# Nanobody substitutions at the YgiN interface

Target, quinol monooxygenase YgiN from Burkholderiales: MGKTTMVRYKTHPGHAARNAELIAQVFAALARDRPAGIRYLVLRAEDGLSFTHVATLEDGLPVHPLTSLPEFQAFVADIRTRCEVPPEQTGAEVLGRYPA

Starting binder, a 126-residue nanobody (VHH): QVQLQESGGGLVAAGGSLRLSCAASGNTDRLLLTGWYRQAPGKERELVASILVFGFTAYADSVKGRFTISRDNAKNTVYLAMASLKPEDTAVYYCAAATKLYSPNLRQPPEQYDYWGQGTQVTVSS

The two are predicted to dock like this:
Amino acid sequence: MGKTTMVRYKTHPGHAARNAELIAQVFAALARDRPAGIRYLVLRAEDGLSFTHVATLEDGLPVHPLTSLPEFQAFVADIRTRCEVPPEQTGAEVLGRYPA
Amino acid sequence: QVQLQESGGGLVAAGGSLRLSCAASGNTDRLLLTGWYRQAPGKERELVASILVFGFTAYADSVKGRFTISRDNAKNTVYLAMASLKPEDTAVYYCAAATKLYSPNLRQPPEQYDYWGQGTQVTVSS
């Protein structure tokens, strides 16, 4: 079974667009490299400032599919400085996914 | 310009539990990876667990299922919850923090960490 992590945070108003741009670069890299063993969803709430990341990673992967990406490293490098409410991580259980 | 302060160590019977804390102060905005390392007498410092600012974790095989690393970013504190403790867990436990991620598996060697705490002794009696 994979492990699912949920991360939530809220950016300062002036930082939401850059945060979204950095996330777009991560997804472009995922589309380019197509790493196995990950399902990844990122949401921006209707307030335009609150973000939720949901990542499911298989156990025992030889290469971590996000932290190995330079684009993901760029995204996290200054994330705390972009945030009014800092990132908060929780574990989660996937109860359903459609399509699978 | 970052200070790390460990707390929560002590003497505990085998099978018991402890919770270590690593409080960070100073210019913490750029910290990316926090790790717990341990060193028993006559042994090299070894990774116990690590956590990225964004929630991913790694564990040494010897502690997986027994130890849990967690983060409270509002308090700038990383915790290590240790359960089912064994005498072989006896060591000085060190908190370390890095501003760069060199090892994507979150298992970077001690020399790639920028800041270290003073260590806290954990002793597990049989």
């Amino acid at each position: 079974m994979g492990k699912t992590t949920m991360v939530r945070y809220k950016t300062h108003p002036g930082h939401a667009a850059r945060n979204a741009e950095l996330i777009a670069q991560v997804f472009a890299a995922l589309a380019r490299d197509r790493p196995a063993g990950i399902r990844y969803l990122v949401l921006r709430a209707e307030d335009g400032l609150s973000f939720t990341h949901v990542a499911t990673l298989e156990d025992g992967l030889p290469v971590h599919p996000l932290t190995s990406l330079p684009e993901f490293q760029a995204f996290v490098a200054d994330i705390r400085t972009r945030c009014e409410v800092p990132p908060e991580q929780t574990g989660a259980e996937v109860l359903g996914r459609y399509p699978a | 310009q970052v200070q790390l302060q460990e707390s929560g160590g002590g003497l505990v019977a085998a099978g018991g539990s402890l919770r270590l804390s690593c409080a960070a102060s100073g210019n913490t905005d750029r910290l990316l990876l926090t790790g717990w390392y341990r060193q028993a007498p006559g042994k090299e410092r070894e990774l116990v667990a690590s956590i990225l600012v964004f929630g991913f974790t790694a564990y040494a095989d010897s502690v997986k299922g027994r130890f849990t690393i967690s983060r409270d970013n509002a308090k700038n504190t990383v915790y290590l919850a240790m359960a089912s403790l064994k005498p072989e867990d006896t060591a000085v436990y060190y908190c370390a923090a890095a501003t760069k991620l060199y090892s994507p598996n979150l298992r970077q060697p001690p020399e790639q960490y920028d800041y270290w705490g003073q260590g806290t002794q954990v002793t597990v009696s049989s």

The site is largely helical, covering target T67, S68 and much of the stretch from F72 to T81. It also takes in V7 and Q89 on strands and V63, H64, P86 and P87 in loops. The nanobody meets it with all three CDRs and with framework residues N73 and N76. Numbering is sequential along each chain, not by an antibody scheme.

Every structure and outcome here is computed, and none comes from an experiment. Each step makes substitutions in the binder and is compared with the reference, the best design up to that point.

Step 1. L101->N changes a CDR3 leucine that rests against target T67. Predicted binding remains comparable, and the reference stays. N101 only grazes target Q73, and the backbone hydrogen bond from binder G55 to target Q89 disappears. Neither that bond nor the leucine's packing seems to matter much here.

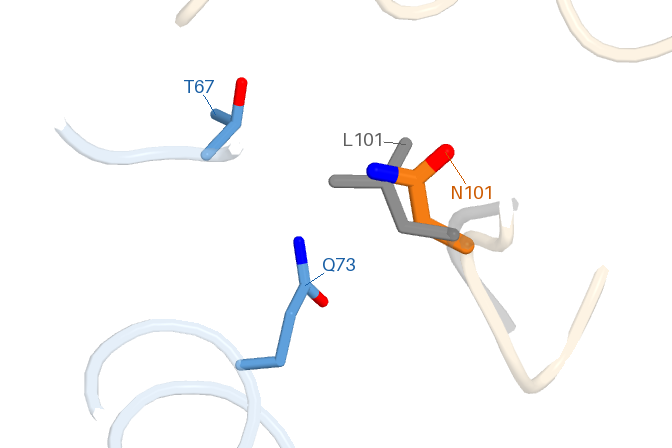
L101->N near target T67 and Q73, with the old side chain in gray, the new one in orange and target residues in blue. In every panel, a dashed line is a polar contact in that particular model; the discussion ignores those that don't recur across predictions.

Step 2. F54->L replaces a CDR2 ring that sits among target V7, Y9, H53, F72, F75, V76 and I79. Predicted affinity stays level, so the reference is unchanged. L54 gives up target V7, Y9 and H53 but adds P87, while binder V53 picks up target I79. A smaller hydrophobic side chain apparently serves as well as the ring.

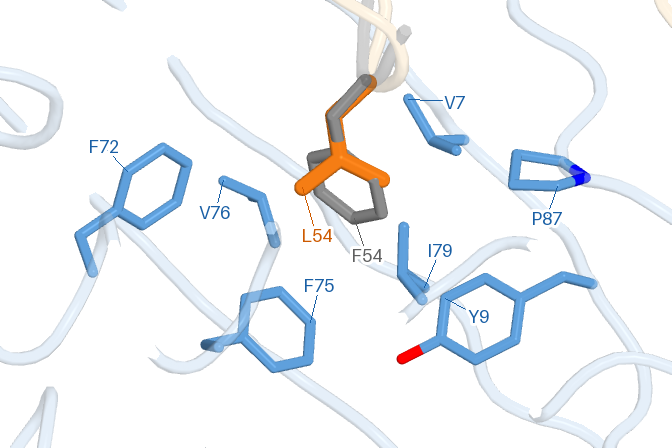
F54->L among target V7, Y9, F72, F75, V76, I79 and P87.

Step 3. V53->I + F54->V alters the same ring and its neighbor, a valine lying against target R80. According to the prediction, the pair makes the binder better at holding the target, and this design becomes the reference. I53 packs against target I79 and V54 against target F72 and V76, while the G55 bond to target Q89 is lost. Compact branched side chains may fit the hydrophobic helix face more easily, though the gain cannot be assigned to either substitution.

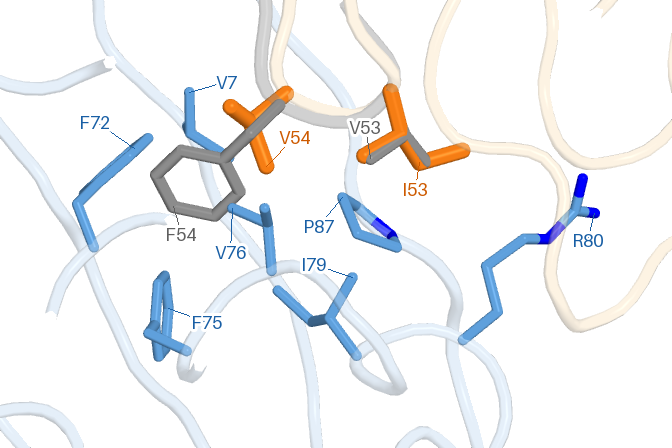
V53->I + F54->V with target V7, F72, F75, V76, I79, R80 and P87.

Step 4. F56->I removes the other CDR2 phenylalanine, which contacts target L57, H64, L66 and F72. The substitution produces a predicted gain in binding and is carried forward. I56 keeps target H64 and F72 and trades L57 and L66 for T67. The G55 bond to target Q89 returns, although binder V54 leaves target F72. The shorter side chain probably lets the loop settle more comfortably.

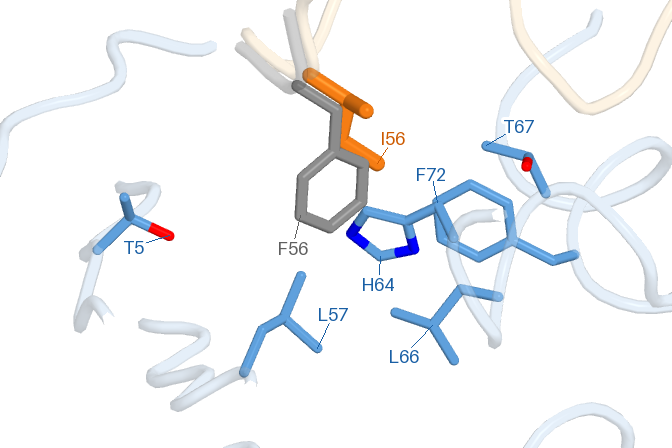
F56->I with target T5, L57, H64, L66, T67 and F72.

Step 5. I53->F + I56->F puts rings in place of the isoleucines that touch target I79 (from 53) and target H64, T67 and F72 (from 56). Modelled binding deteriorates sharply, and both are dropped. F56 resumes its earlier contacts, and F53 spans target I79, R80 and P87. Target R80 loses a backbone hydrogen bond with binder N73 and forms others with binder T28 and L31. Undoing step 4 likely explains part of the loss, and the rearrangement around R80 may add to it.

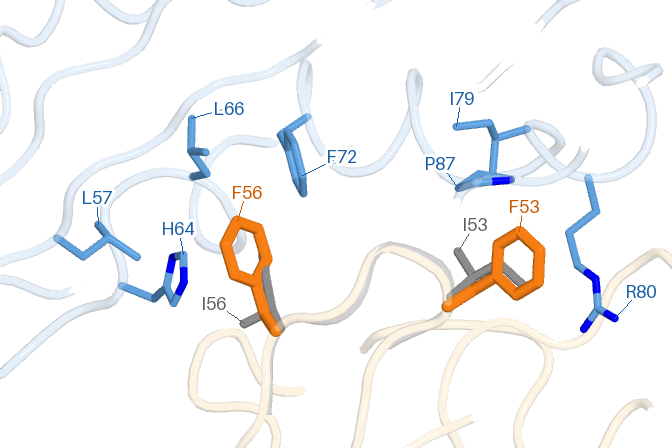
I53->F + I56->F with target L57, H64, L66, F72, I79, R80 and P87.

Step 6. L32->Y changes a CDR1 leucine lying on target V76. Predicted affinity falls, and the leucine stays. Y32 touches target A77 as well as V76, so the contacts alone do not explain the result. A large ring with a polar tip may sit poorly on these small nonpolar residues.

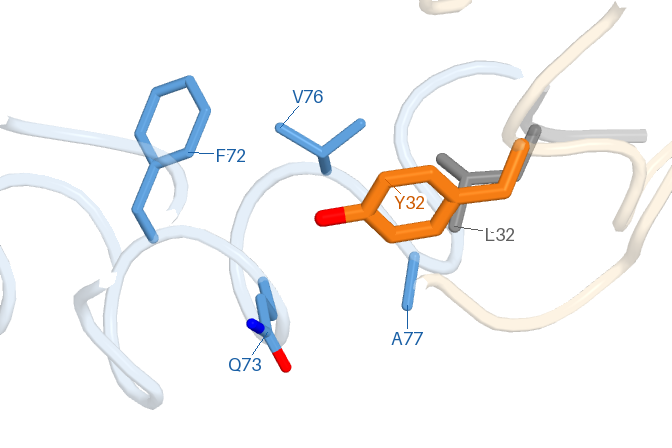
L32->Y beside target F72, Q73, V76 and A77.

Step 7. P104->D replaces a CDR3 proline that leans on target S68 and makes a backbone hydrogen bond to target T67. The prediction has the binder much worse at holding the target, and the substitution is discarded. D104 has no lasting contact with the target, and the G55 bond to target Q89 goes too. Proline plausibly holds the loop in a useful shape, and a carboxylate may be costly to bring against this surface.

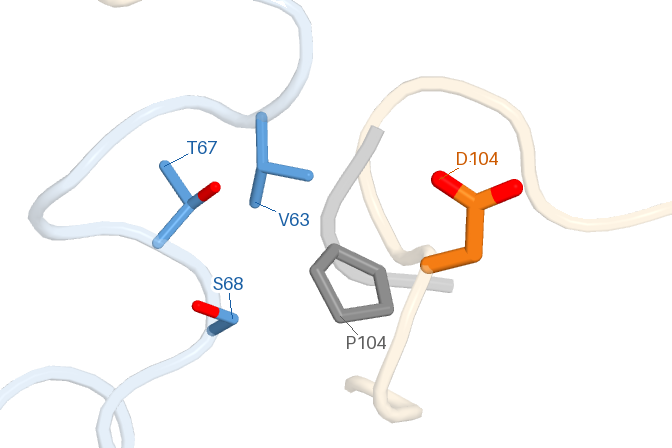
P104->D near target V63, T67 and S68.

Step 8. I53->Y + P104->R changes the isoleucine on target I79 and the proline at target T67 and S68. The pair produces a loss in computed binding and is not kept. R104 preserves the proline's contacts. Y53 reaches target I79, R80 and P87, and target R80 again swaps binder N73 for T28 and L31. This echo of step 5 suggests that a ring at 53 disturbs the arrangement around R80, but losing the proline could also contribute.

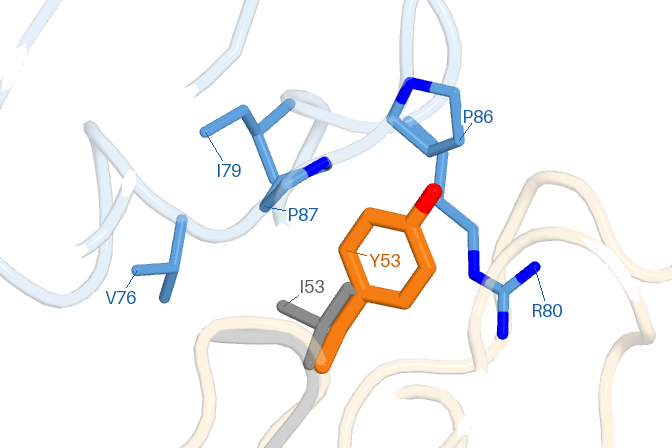
I53->Y with target V76, I79, R80, P86 and P87.

Step 9. I56->F + L101->A alters the isoleucine on target H64, T67 and F72, along with a leucine that now only brushes target T67 and Q73. Predicted binding deteriorates greatly, so the reference stands. F56 contacts target A55, H64, L66 and F72, and A101 just reaches target Q73. Binder V54 regains target F72, but the G55 bond to target Q89 breaks. Given steps 1 and 4, the ring is the likelier cause, though this step does not isolate it.

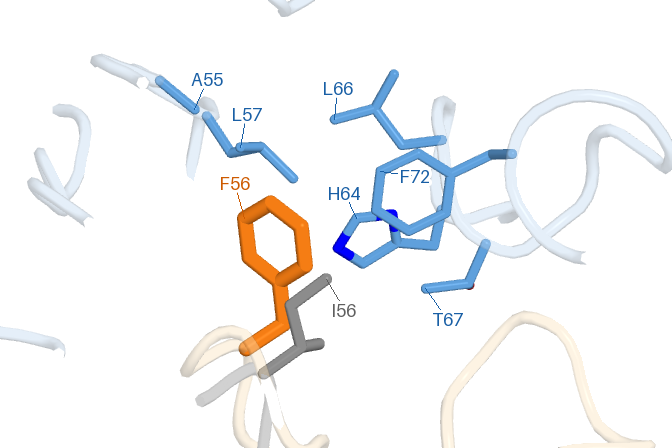
I56->F with target A55, L57, H64, L66, T67 and F72.

Step 10. L52->V + V54->M changes a CDR2 leucine in light contact with target T67 and F72, and the valine that in this reference meets target V76, I79 and P87. Modelled affinity falls, and neither is retained. V52 loses touch with the target. M54 extends to target V7, H53, F72, F75 and P87, and the backbone bond between binder N73 and target R80 is lost. The longer side chain may shift the binder, or the shorter one may leave CDR2 less supported.

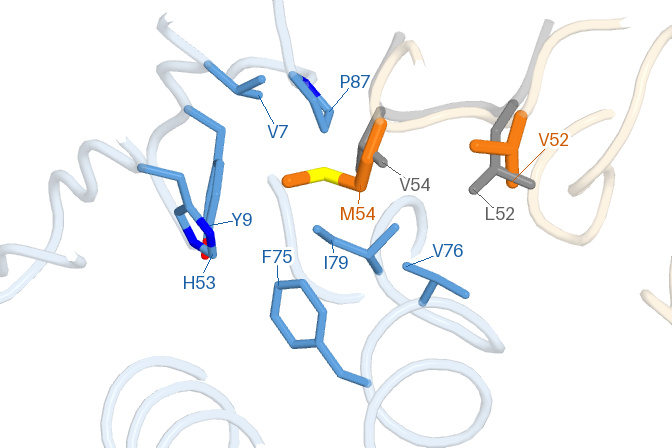
L52->V + V54->M with target V7, Y9, H53, F75, V76, I79 and P87.

Step 11. T28->Y + P104->L replaces a CDR1 threonine that skims target R80 and the proline at target T67 and S68. According to the prediction, the binder becomes worse at holding the target, and the reference stays. Y28 packs against target R80, L104 keeps the proline's contacts, and binder L101 closes on target Q73. These contacts give no reason for the loss. Lost proline rigidity is one possibility, and the added tyrosine is another.

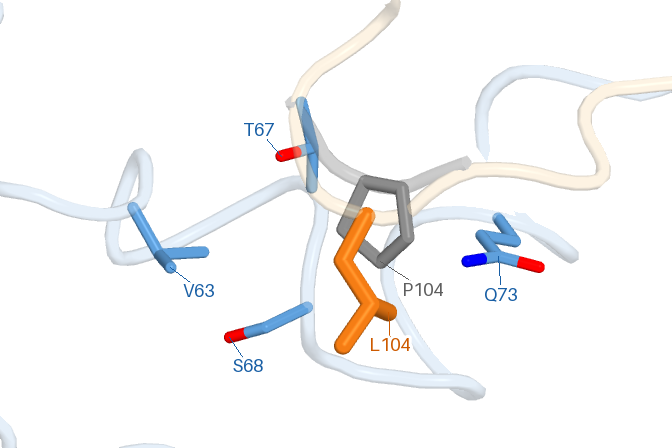
P104->L with target V63, T67, S68 and Q73.

Step 12. D29->I + N105->H changes two peripheral residues, a CDR1 aspartate just touching target R80 and T81 and a CDR3 asparagine just touching target V63. There is no net change in predicted binding, and the pair is not adopted. I29 lies more firmly on target R80 and T81, while H105 stays marginal. The acid at 29 appears dispensable despite the nearby arginine.

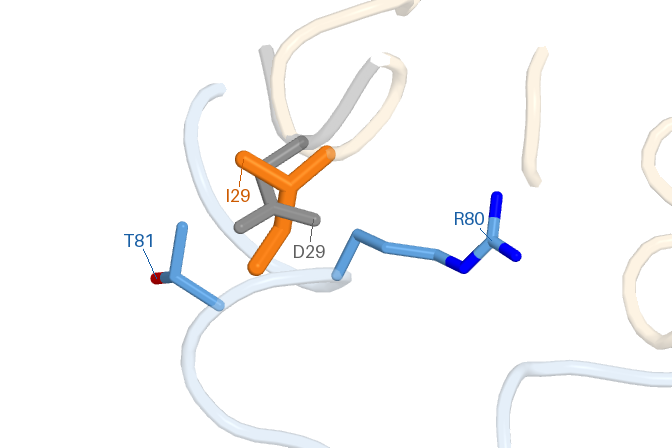
D29->I beside target R80 and T81.

Step 13. L32->I + L101->F replaces the leucine on target V76 and the one brushing target T67 and Q73. Computed binding improves, and this design becomes the reference. I32 covers target V76 and A77. F101 packs against target T67 and Q73 and adds a backbone hydrogen bond to Q73, which binder K100 now also contacts. A broad ring may draw CDR3 onto this polar patch, but the isoleucine could share the credit.

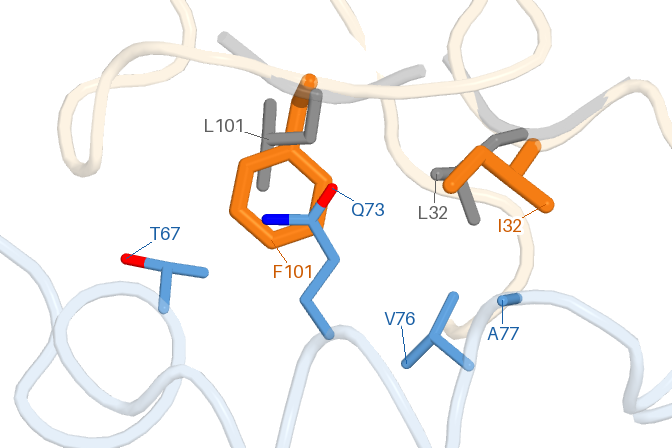
L32->I + L101->F with target T67, Q73, V76 and A77.

Step 14. L52->F enlarges the leucine that lightly touches target T67 and F72. Predicted affinity falls steeply, and the leucine is kept. F52 presses on target F72 and V76, and binder V54 reaches target V7. Meanwhile binder K100 leaves target Q73, and binder R71 comes close to the like-charged target R80. The ring probably wedges the binder into a less favorable position.

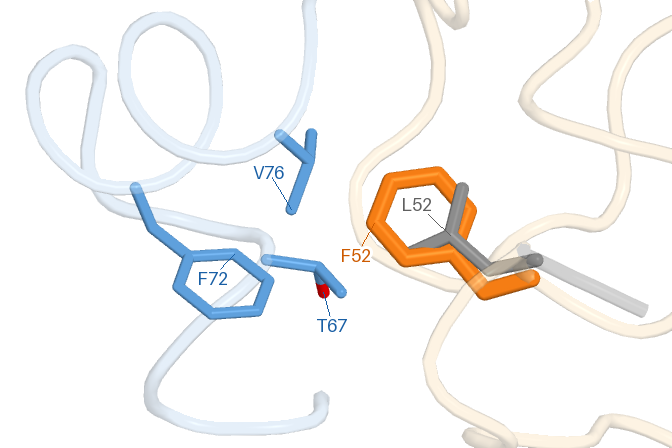
L52->F with target T67, F72 and V76.

Step 15. D29->E + L52->I makes conservative changes to the aspartate, now resting on target T81, and the leucine near target T67 and F72. The modelled binder is no better or worse at holding the target, so the reference is unchanged. Both new residues repeat the old contacts, as might be expected when size and chemistry change so little.

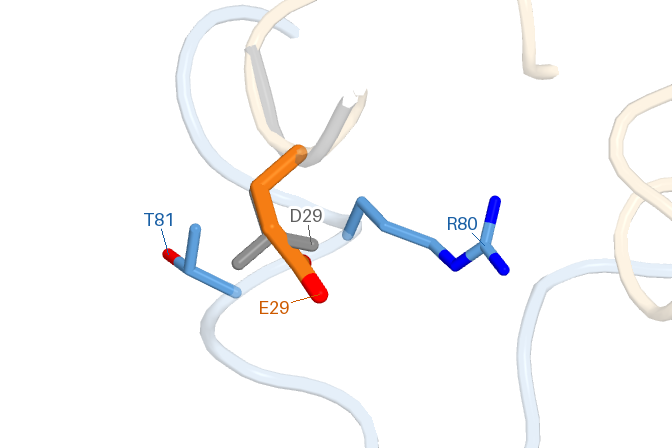
D29->E beside target R80 and T81.

Step 16. I53->G + K100->R removes the side chain now lying on target I79 and R80 and replaces the lysine against target Q73. The pair produces a large loss in predicted binding and is rejected. R100 hydrogen-bonds to target Q73, while G53 only grazes target P87 and binder V54 takes up target I79. Target R80 trades its backbone bond with binder N73 for one with T28, and binder R71 approaches it. Lost packing and added flexibility at 53 are the likelier causes, although R100 is not tested alone.

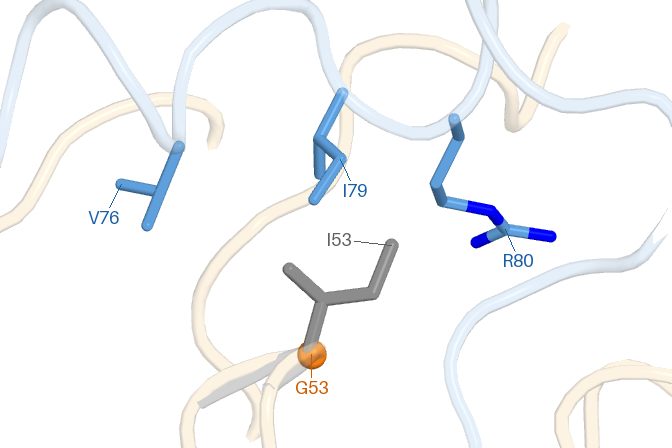
I53->G with target V76, I79 and R80.

The best design is the reference from step 13. It carries L32->I + V53->I + F54->V + F56->I + L101->F, has a confidently modelled interface, and is predicted to bind far better than the starting nanobody.

Final sequence: QVQLQESGGGLVAAGGSLRLSCAASGNTDRLILTGWYRQAPGKERELVASILIVGITAYADSVKGRFTISRDNAKNTVYLAMASLKPEDTAVYYCAAATKFYSPNLRQPPEQYDYWGQGTQVTVSS

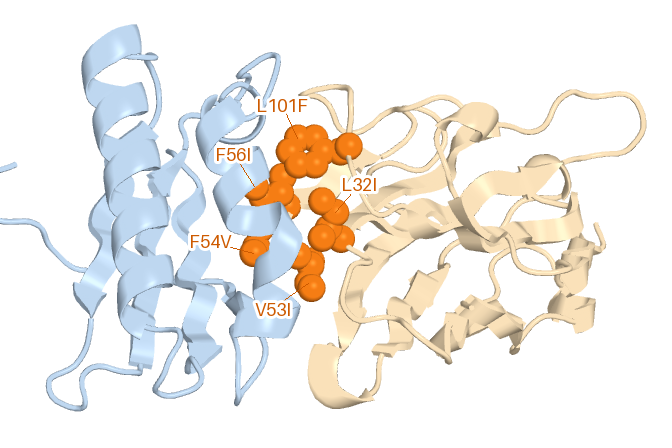
The whole final complex, with the target in pale blue, the binder in pale orange and the side chains that differ from the start as orange spheres.

## What the target wants

The predictions favor compact, branched hydrophobic side chains along the target's helical face: binder I32 on V76 and A77, I53 on I79 and R80, V54 on V76, and I56 on H64, T67 and F72. The evidence is most direct for I56, since the others arrive in pairs. Leucine or isoleucine suits binder position 52, while position 29 appears tolerant.

In CDR3, the favored design places F101 on target T67 and Q73, K100 on target Q73, and P104 at target T67 and S68. In the framework, binder N73 and N76 hydrogen-bond to target R80, and N73 also engages target P86 and P87. Every variant that loses the backbone bond between binder N73 and target R80 is predicted to bind less well, whereas the G55 bond to target Q89 does not consistently track the outcome.

The predictions argue against tyrosine at binder position 32, phenylalanine at 52 or 56, and aspartate at 104. On the weaker evidence of paired substitutions, they also disfavor rings or glycine at 53, methionine at 54, and arginine or leucine at 104. Several bulkier side chains touch more of the target yet fare worse, so fit appears to matter more here than reach.